# Edits to a minibinder against a chagasin domain protein

The target was the proteinase inhibitor I42 chagasin domain-containing protein from Geobacter pickeringii.

Target sequence: MRLAVGETHRLRLTGRGSAGYGWEMSVTGDGEAVRVTKEFLPLPPTLPTGGPLPPGYSRDEEVVITALAPGTATVRLVQRRAWEREKPPLKELLLGVRVTGRAGGAD

Starting binder sequence: QIFQHTIRKRKPGGIKILTLKMIVRKKSKKKLLVTVRIYFNGKIISPYTGVLKKSERSKVRAMFEAHKNHMLDLANILLN

In silico complex, binder last:
């Protein structure tokens, strides 16, 4: 993907915290080109209003990639249990990010 | 072996309590049974059951921390 300095990209991640899974983030390449943060999404509108959470409910998360400086970086997102590191992750995403200069149109 | 973490928050209408309890028991000669329950005001809202090899007992802390993170996620929903 391509971002100008100051732009953000948002990605939804399915949560499985009730089963002990978490999302792990790492950045390679120009680590100063991007900032990666993870936030929980607001409650989905399909949750029962006024009622209890579904059994085993797990909250979805959002990754926010913020472009900070020109450069290239790879963001790696893995869903795994911290105690099962010898196993392949449940999910893995690799995101290539190219950051270009500010001013919205300068590539 | 028992691991526990509790969050309390005072709200209009009373105190809201979220408790994580993890119990590690012998399942067999070579296996451990791990039970995790999250309670909201005394009622179970997030059950989990897992099995570890006895040789993997050192992983119990990481299991607890992962489920504690899940409980903190629920706290943002239930205690706000």
């Amino acid at each position: 993907m391509r971002l100008a300095v100051g732009e953000t990209h948002r990605l939804r991640l399915t949560g499985r915290g009730s089963a002990g899974y978490g999302w792990e983030m790492s950045v390679t390449g120009d680590g100063e080109a991007v900032r990666v943060t993870k936030e929980f999404l607001p409650l989905p509108p399909t949750l029962p209003t006024g009622g209890p959470l579904p059994p085993g409910y797990s909250r979805d998360e959002e990754v926010v990639i913020t472009a900070l400086a020109p450069g290239t970086a790879t963001v790696r997102l893995v869903q795994r249990r911290a105690w099962e590191r010898e196993k392949p992750p449940l999910k893995e995403l690799l995101l290539g990010v190219r950051v270009t200069g500010r001013a919205g149109g300068a590539d | 072996q028992i691991f526990q973490h509790t969050i309390r928050k005072r709200k209009p209408g009373g105190i809201k309590i979220l408790t994580l309890k993890m119990i590690v028991r012998k399942k067999s000669k070579k296996k451990l049974l791990v039970t995790v329950r999250i309670y909201f005001n005394g009622k179970i809202i997030s059950p989990y059951t897992g099995v570890l090899k006895k040789s993997e007992r050192s992983k119990v802390r990481a299991m607890f921390e992962a489920h504690k993170n899940h409980m903190l996620d629920l706290a943002n929903i239930l205690l706000n």

All structures and changes in binding described here were computed, not measured.

Variant 1. A66L/L74M/I77M, when placed in the starting binder, the first parent, shifted predicted binding very unfavorably. In the binder's helix, A66 had rested against target G20 and W83, L74 had grazed target L53 and Y57, and I77 had met target L43, Y57 and R59. The variant could not be placed reliably on the target. Leucine may have crowded the space around position 66, but the edits were not separated.

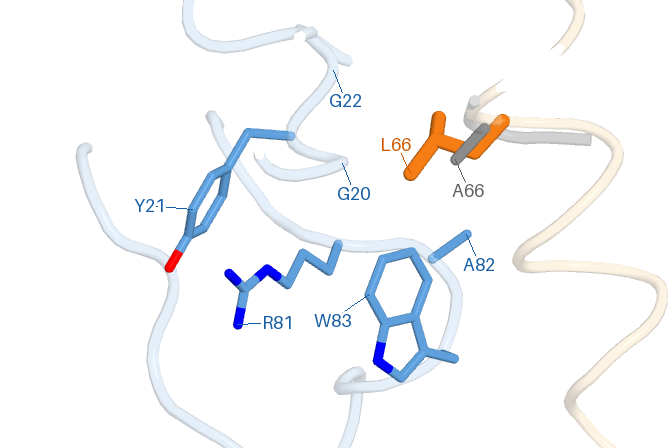
A66L laid onto the parent's pose near target G20, A82 and W83, with the old side chain gray, the new one orange and target residues blue. Dashes in these pictures mark polar contacts in a single prediction; the text goes by what most predictions agree on, which may be fewer bonds.

Variant 2. For A62L/L74K/N76T, the binding outlook was strongly negative. These helix positions had made only glancing contact: A62 with target W83, L74 with target L53 and Y57, and N76 with target R59. No dependable binding geometry emerged. A lysine charge beside nonpolar side chains was one possible cost, although such light contacts did not identify the cause.

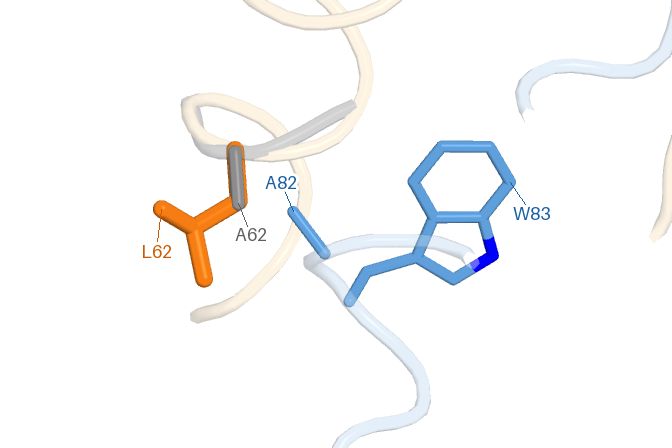
A62L beside target A82 and W83.

Variant 3. For I77V, the predicted outcome was a gain of affinity. Isoleucine in the binder's helix had touched target L43, Y57 and R59, whereas valine, one carbon smaller, retained only L43. The improvement despite reduced contact suggested that a compact branched side chain let the helix settle more comfortably. I77V was carried forward.

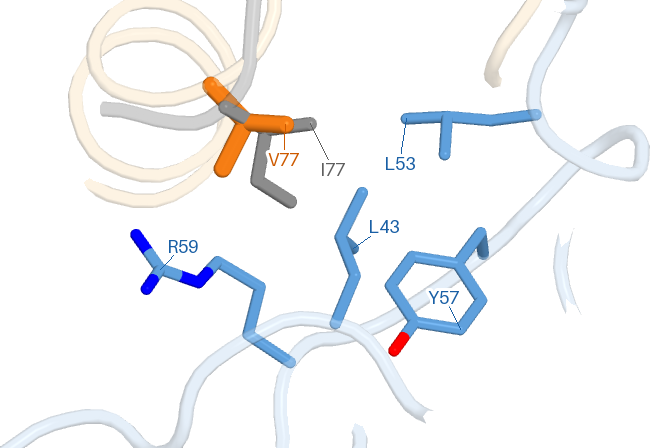
I77V among target L43, L53, Y57 and R59.

Variant 4. I45L/A62E/D73N, introduced into the parent, shifted modelled binding favorably. On the binder's fourth strand, L45 kept the backbone hydrogen bond to target G56 and added nonpolar contact with target L53. In the helix, E62 lay against target W83, which alanine had only brushed. N73, like the aspartate before it, touched target F40 and hydrogen bonded through its backbone to target R59. The added packing may have helped, but no edit could be credited alone. All three were kept.

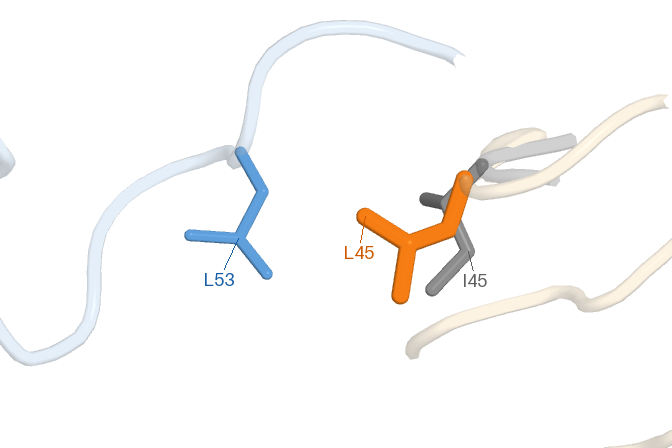
I45L next to target L53.

Variant 5. The binding outlook for E65K was neutral. Neither glutamate nor lysine at this helix position made lasting contact with the target, which probably explained why reversing the charge mattered so little. The parent was retained.

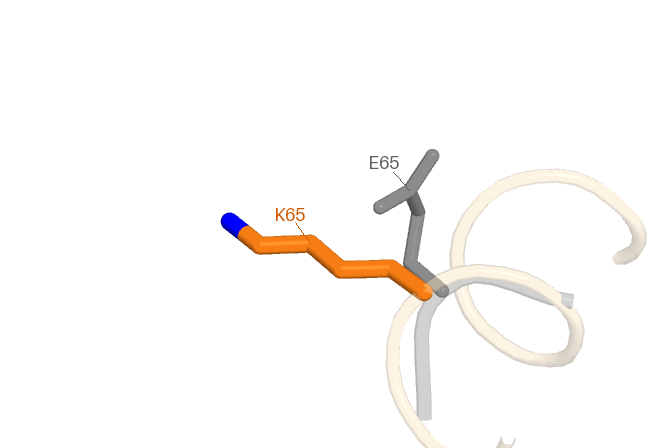
E65K, with no target residue close enough to be drawn.

Variant 6. For A66N/H70Y/N73G, the prediction was a large loss of affinity. In the helix, N66 kept alanine's contact with target W83, reached target A82 and hydrogen bonded to the backbone of target G20. Y70 stayed against target G17 and S18 but exchanged target S58 for F40. G73 scarcely reached target F40 and lost the bond to target R59.

The binder also moved. Its S46 and Y48 formed hydrogen bonds to target Y57 and R81, respectively, while L45 lost its backbone bond to target G56 and V77 left target L43 and R59. The new bonds apparently did not compensate, and glycine may also have loosened the helix.

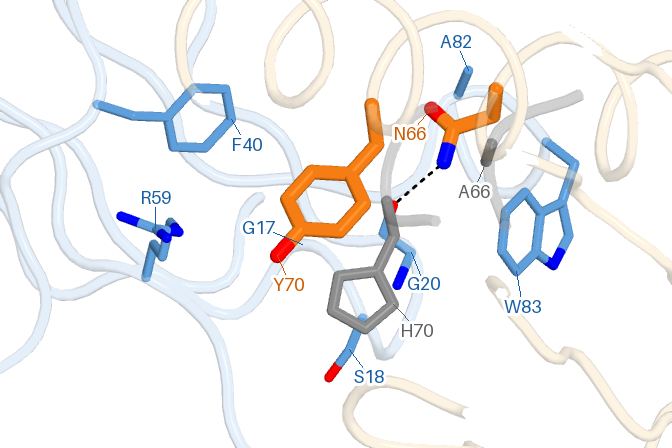
H70Y and A66N near target G17, S18, G20, F40, A82 and W83.

Variant 7. H67F, placed in the parent, moved predicted binding sharply in the unfavorable direction. This helix histidine had lain against target A19, and with phenylalanine the complex had no trustworthy arrangement. The larger ring, unable to form histidine's hydrogen bonds, may have fitted poorly beside this target loop.

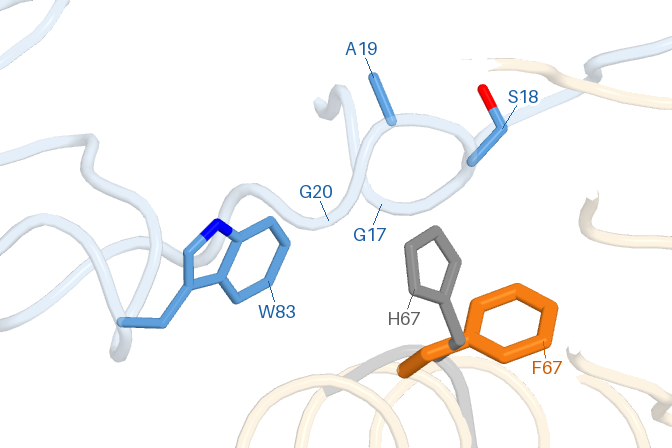
H67F laid onto the parent's pose near target S18, A19, G20 and W83.

Variant 8. V51T/H67F/H70N had a strongly negative binding outlook. V51, on the fourth strand, had no persistent target contact, while H67 had touched target A19 and H70 had met target G17, S18 and S58. The variant's position on the target was uncertain. Because H67F alone had had a similar effect, the result said little about the other two edits.

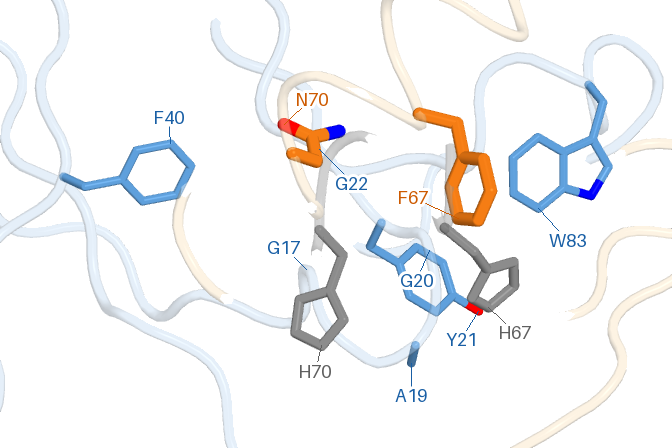
H70N and H67F near target G17, A19, G20, F40 and W83.

Variant 9. For Q4N, the predicted outcome was essentially unchanged affinity. Position 4, on the binder's first strand, did not engage the target steadily with either residue, so shortening the amide side chain appeared to matter little. The edit was not kept.

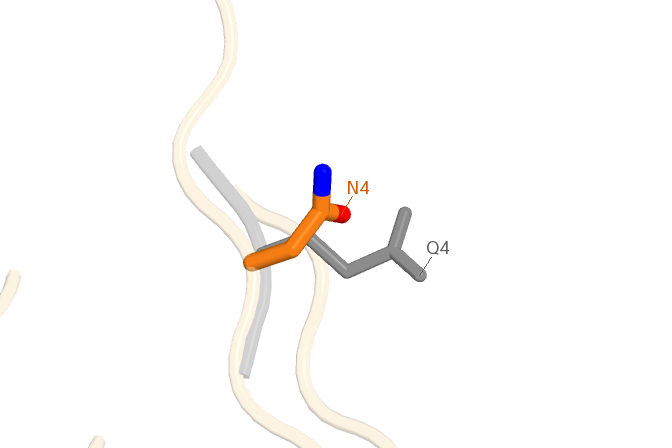
Q4N, with no target residue within drawing range.

Variant 10. H70A, when made in the parent, shifted computed binding very unfavorably. The histidine ring had reached from the helix to target G17, S18 and S58, and without it no reliable complex was obtained. Alanine generally suits helices, so the loss more plausibly reflected missing contact than a weakened helix.

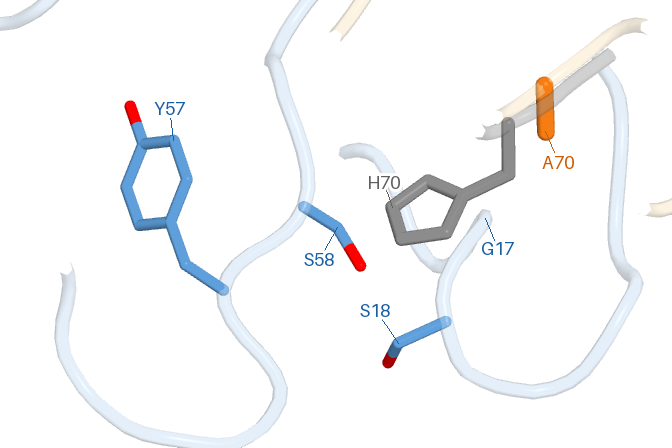
H70A laid onto the parent's pose near target G17, S18, Y57 and S58.

Variant 11. The outlook for binding with L45I/Y48K/K59S was strongly negative. On the fourth strand, L45 had engaged target L53 and G56, and Y48 had covered target A19. In the helix, K59 had lain along target W83, hydrogen bonded to its backbone and formed a salt bridge with target E86. The variant found no well-defined placement. Serine is too short and lacks the charge to replace lysine there, and Y48K removed an aromatic surface, but their individual costs were unresolved.

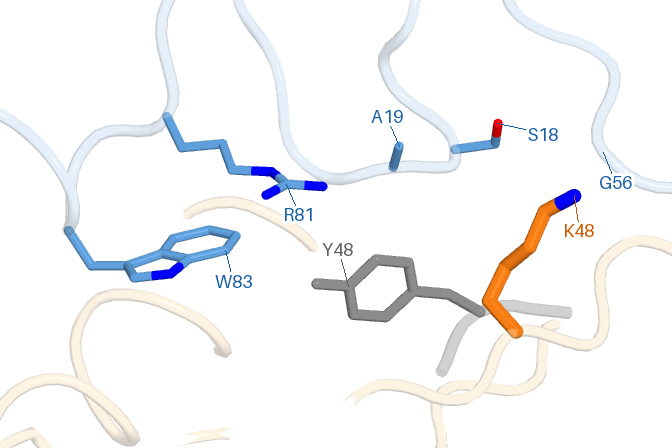
Y48K laid onto the parent's pose near target S18, A19, R81 and W83.

Variant 12. For F40E in the binder, the prediction was a loss of affinity. The phenylalanine, on the third strand, had lightly touched target G50, whereas glutamate made no stable contact. So faint a contact did not fully explain the loss; the ring may also have supported the binder's own fold.

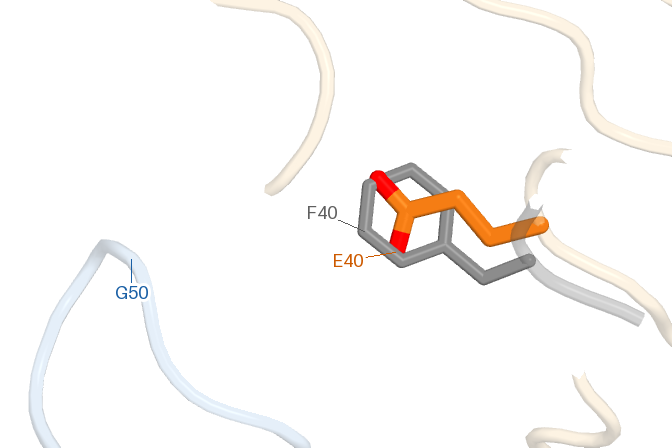
Binder F40E near target G50.

Variant 13. H70Q, set into the parent, made predicted binding much less favorable. In place of the helix histidine's contacts with target G17, S18 and S58, there was no credible docked arrangement. Glutamine can mimic some of histidine's hydrogen bonding, so this result and H70A together suggested that the ring's shape mattered.

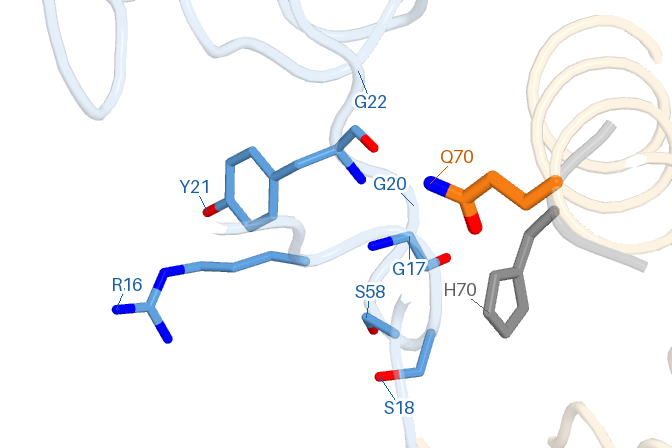
H70Q laid onto the parent's pose near target G17, S18, G20 and S58.

Variant 14. For P12K/F64Y/L78V, the binding outlook was positive. Loop position 12 and helix position 64 had no steady target contact before or after. Near the helix end, V78 kept leucine's contact with target L53 and added target G51. Elsewhere, binder K16 gained a hydrogen bond to the backbone of target G50 and binder F40 settled against target G51 and P52, while H67 left target A19. The smaller valine may have let this target loop approach more closely, though indirect effects of the other edits could not be excluded. All three were carried forward.

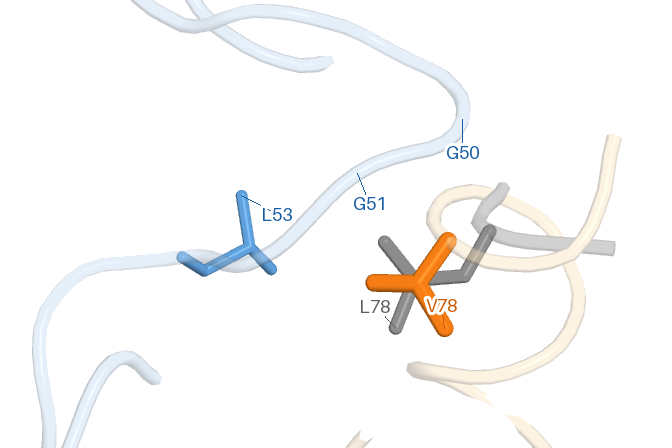
L78V beside target G50, G51 and L53.

Variant 15. For V77Y, the predicted outcome was a large loss of affinity. Valine in the parent's helix touched target L43 and R59 and shared a backbone hydrogen bond with target G50. Tyrosine kept L43, reached target P48, T49 and L53, and hydrogen bonded to the P48 backbone, while binder N80 met target T49. The R59 and G50 interactions were lost, however. As with I77V, the site appeared to prefer a compact residue over wider contact.

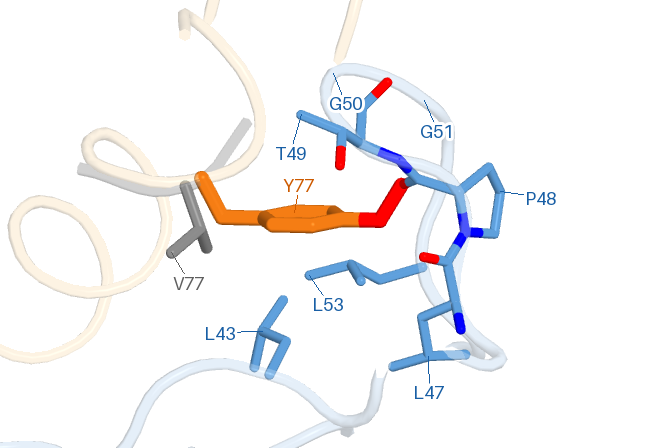
V77Y among target L43, P48, T49, G50 and L53.

Variant 16. F40L/P47E/A66V, placed in the parent, shifted modelled binding unfavorably. Binder L40 lost the ring's contacts with target G51 and P52, and E47, on the fourth strand, lost proline's light contacts with target S18, P55 and G56. In the helix, V66 touched target G20 as well as W83. Binder E62, H67 and H70 gained contacts, but L45 left target L53 and V77 lost its bond to target G50. Weaker engagement of the target's G50–G56 stretch was a plausible cause, though not traceable to one edit. The parent was retained.

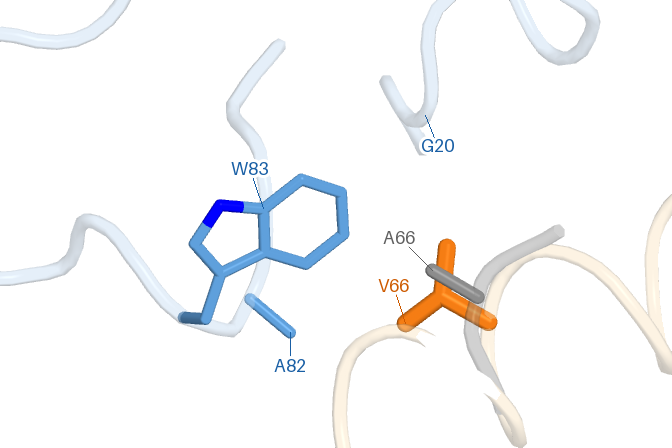
A66V near target G20, A82 and W83.

The best design was variant 14, which carried P12K/I45L/A62E/F64Y/D73N/I77V/L78V relative to the start. Its interface was modelled with confidence, and its predicted binding was far better than that of the starting binder.

Final binder sequence: QIFQHTIRKRKKGGIKILTLKMIVRKKSKKKLLVTVRIYFNGKILSPYTGVLKKSERSKVREMYEAHKNHMLNLANVVLN

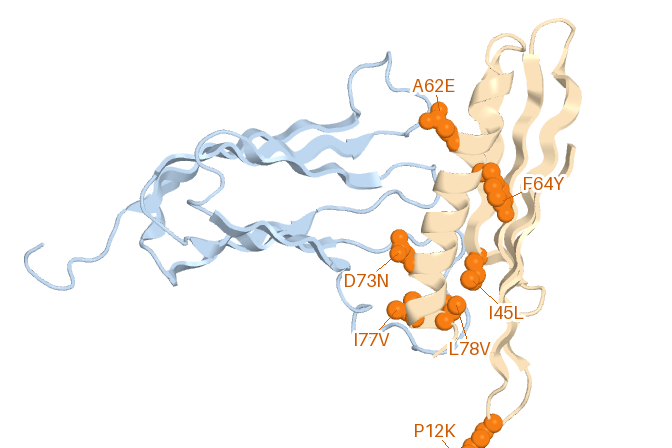
The whole final complex, with the target pale blue, the binder pale orange and side chains that differ from the start as orange spheres.

The predictions favored a binder that engaged several target loops, mainly through its helix. At target W83, the favored design placed K59, E62, M63 and a small A66, with the long, positive K59 also pairing with target E86. At target G17–A19, it used histidine at 70 and tyrosine at 48, while N73 met target F40 and R59. Along target L43 and G50–G56, it offered compact valines at 77 and 78, an aromatic ring at 40, K16 as a hydrogen bond donor, and leucine at 45 with its backbone bonded to target G56.

The predictions argued most directly against alanine or glutamine at binder position 70, phenylalanine at 67, tyrosine at 77 and glutamate at 40. Larger residues at 66, replacements of L74 and the loss of Y48 or K59 also accompanied poorer predicted binding, but only in combined edits. Positions 4 and 65 tolerated the edits tried. Overall, the predictions favored side chains that fitted the existing pose over larger ones that simply reached more of the target.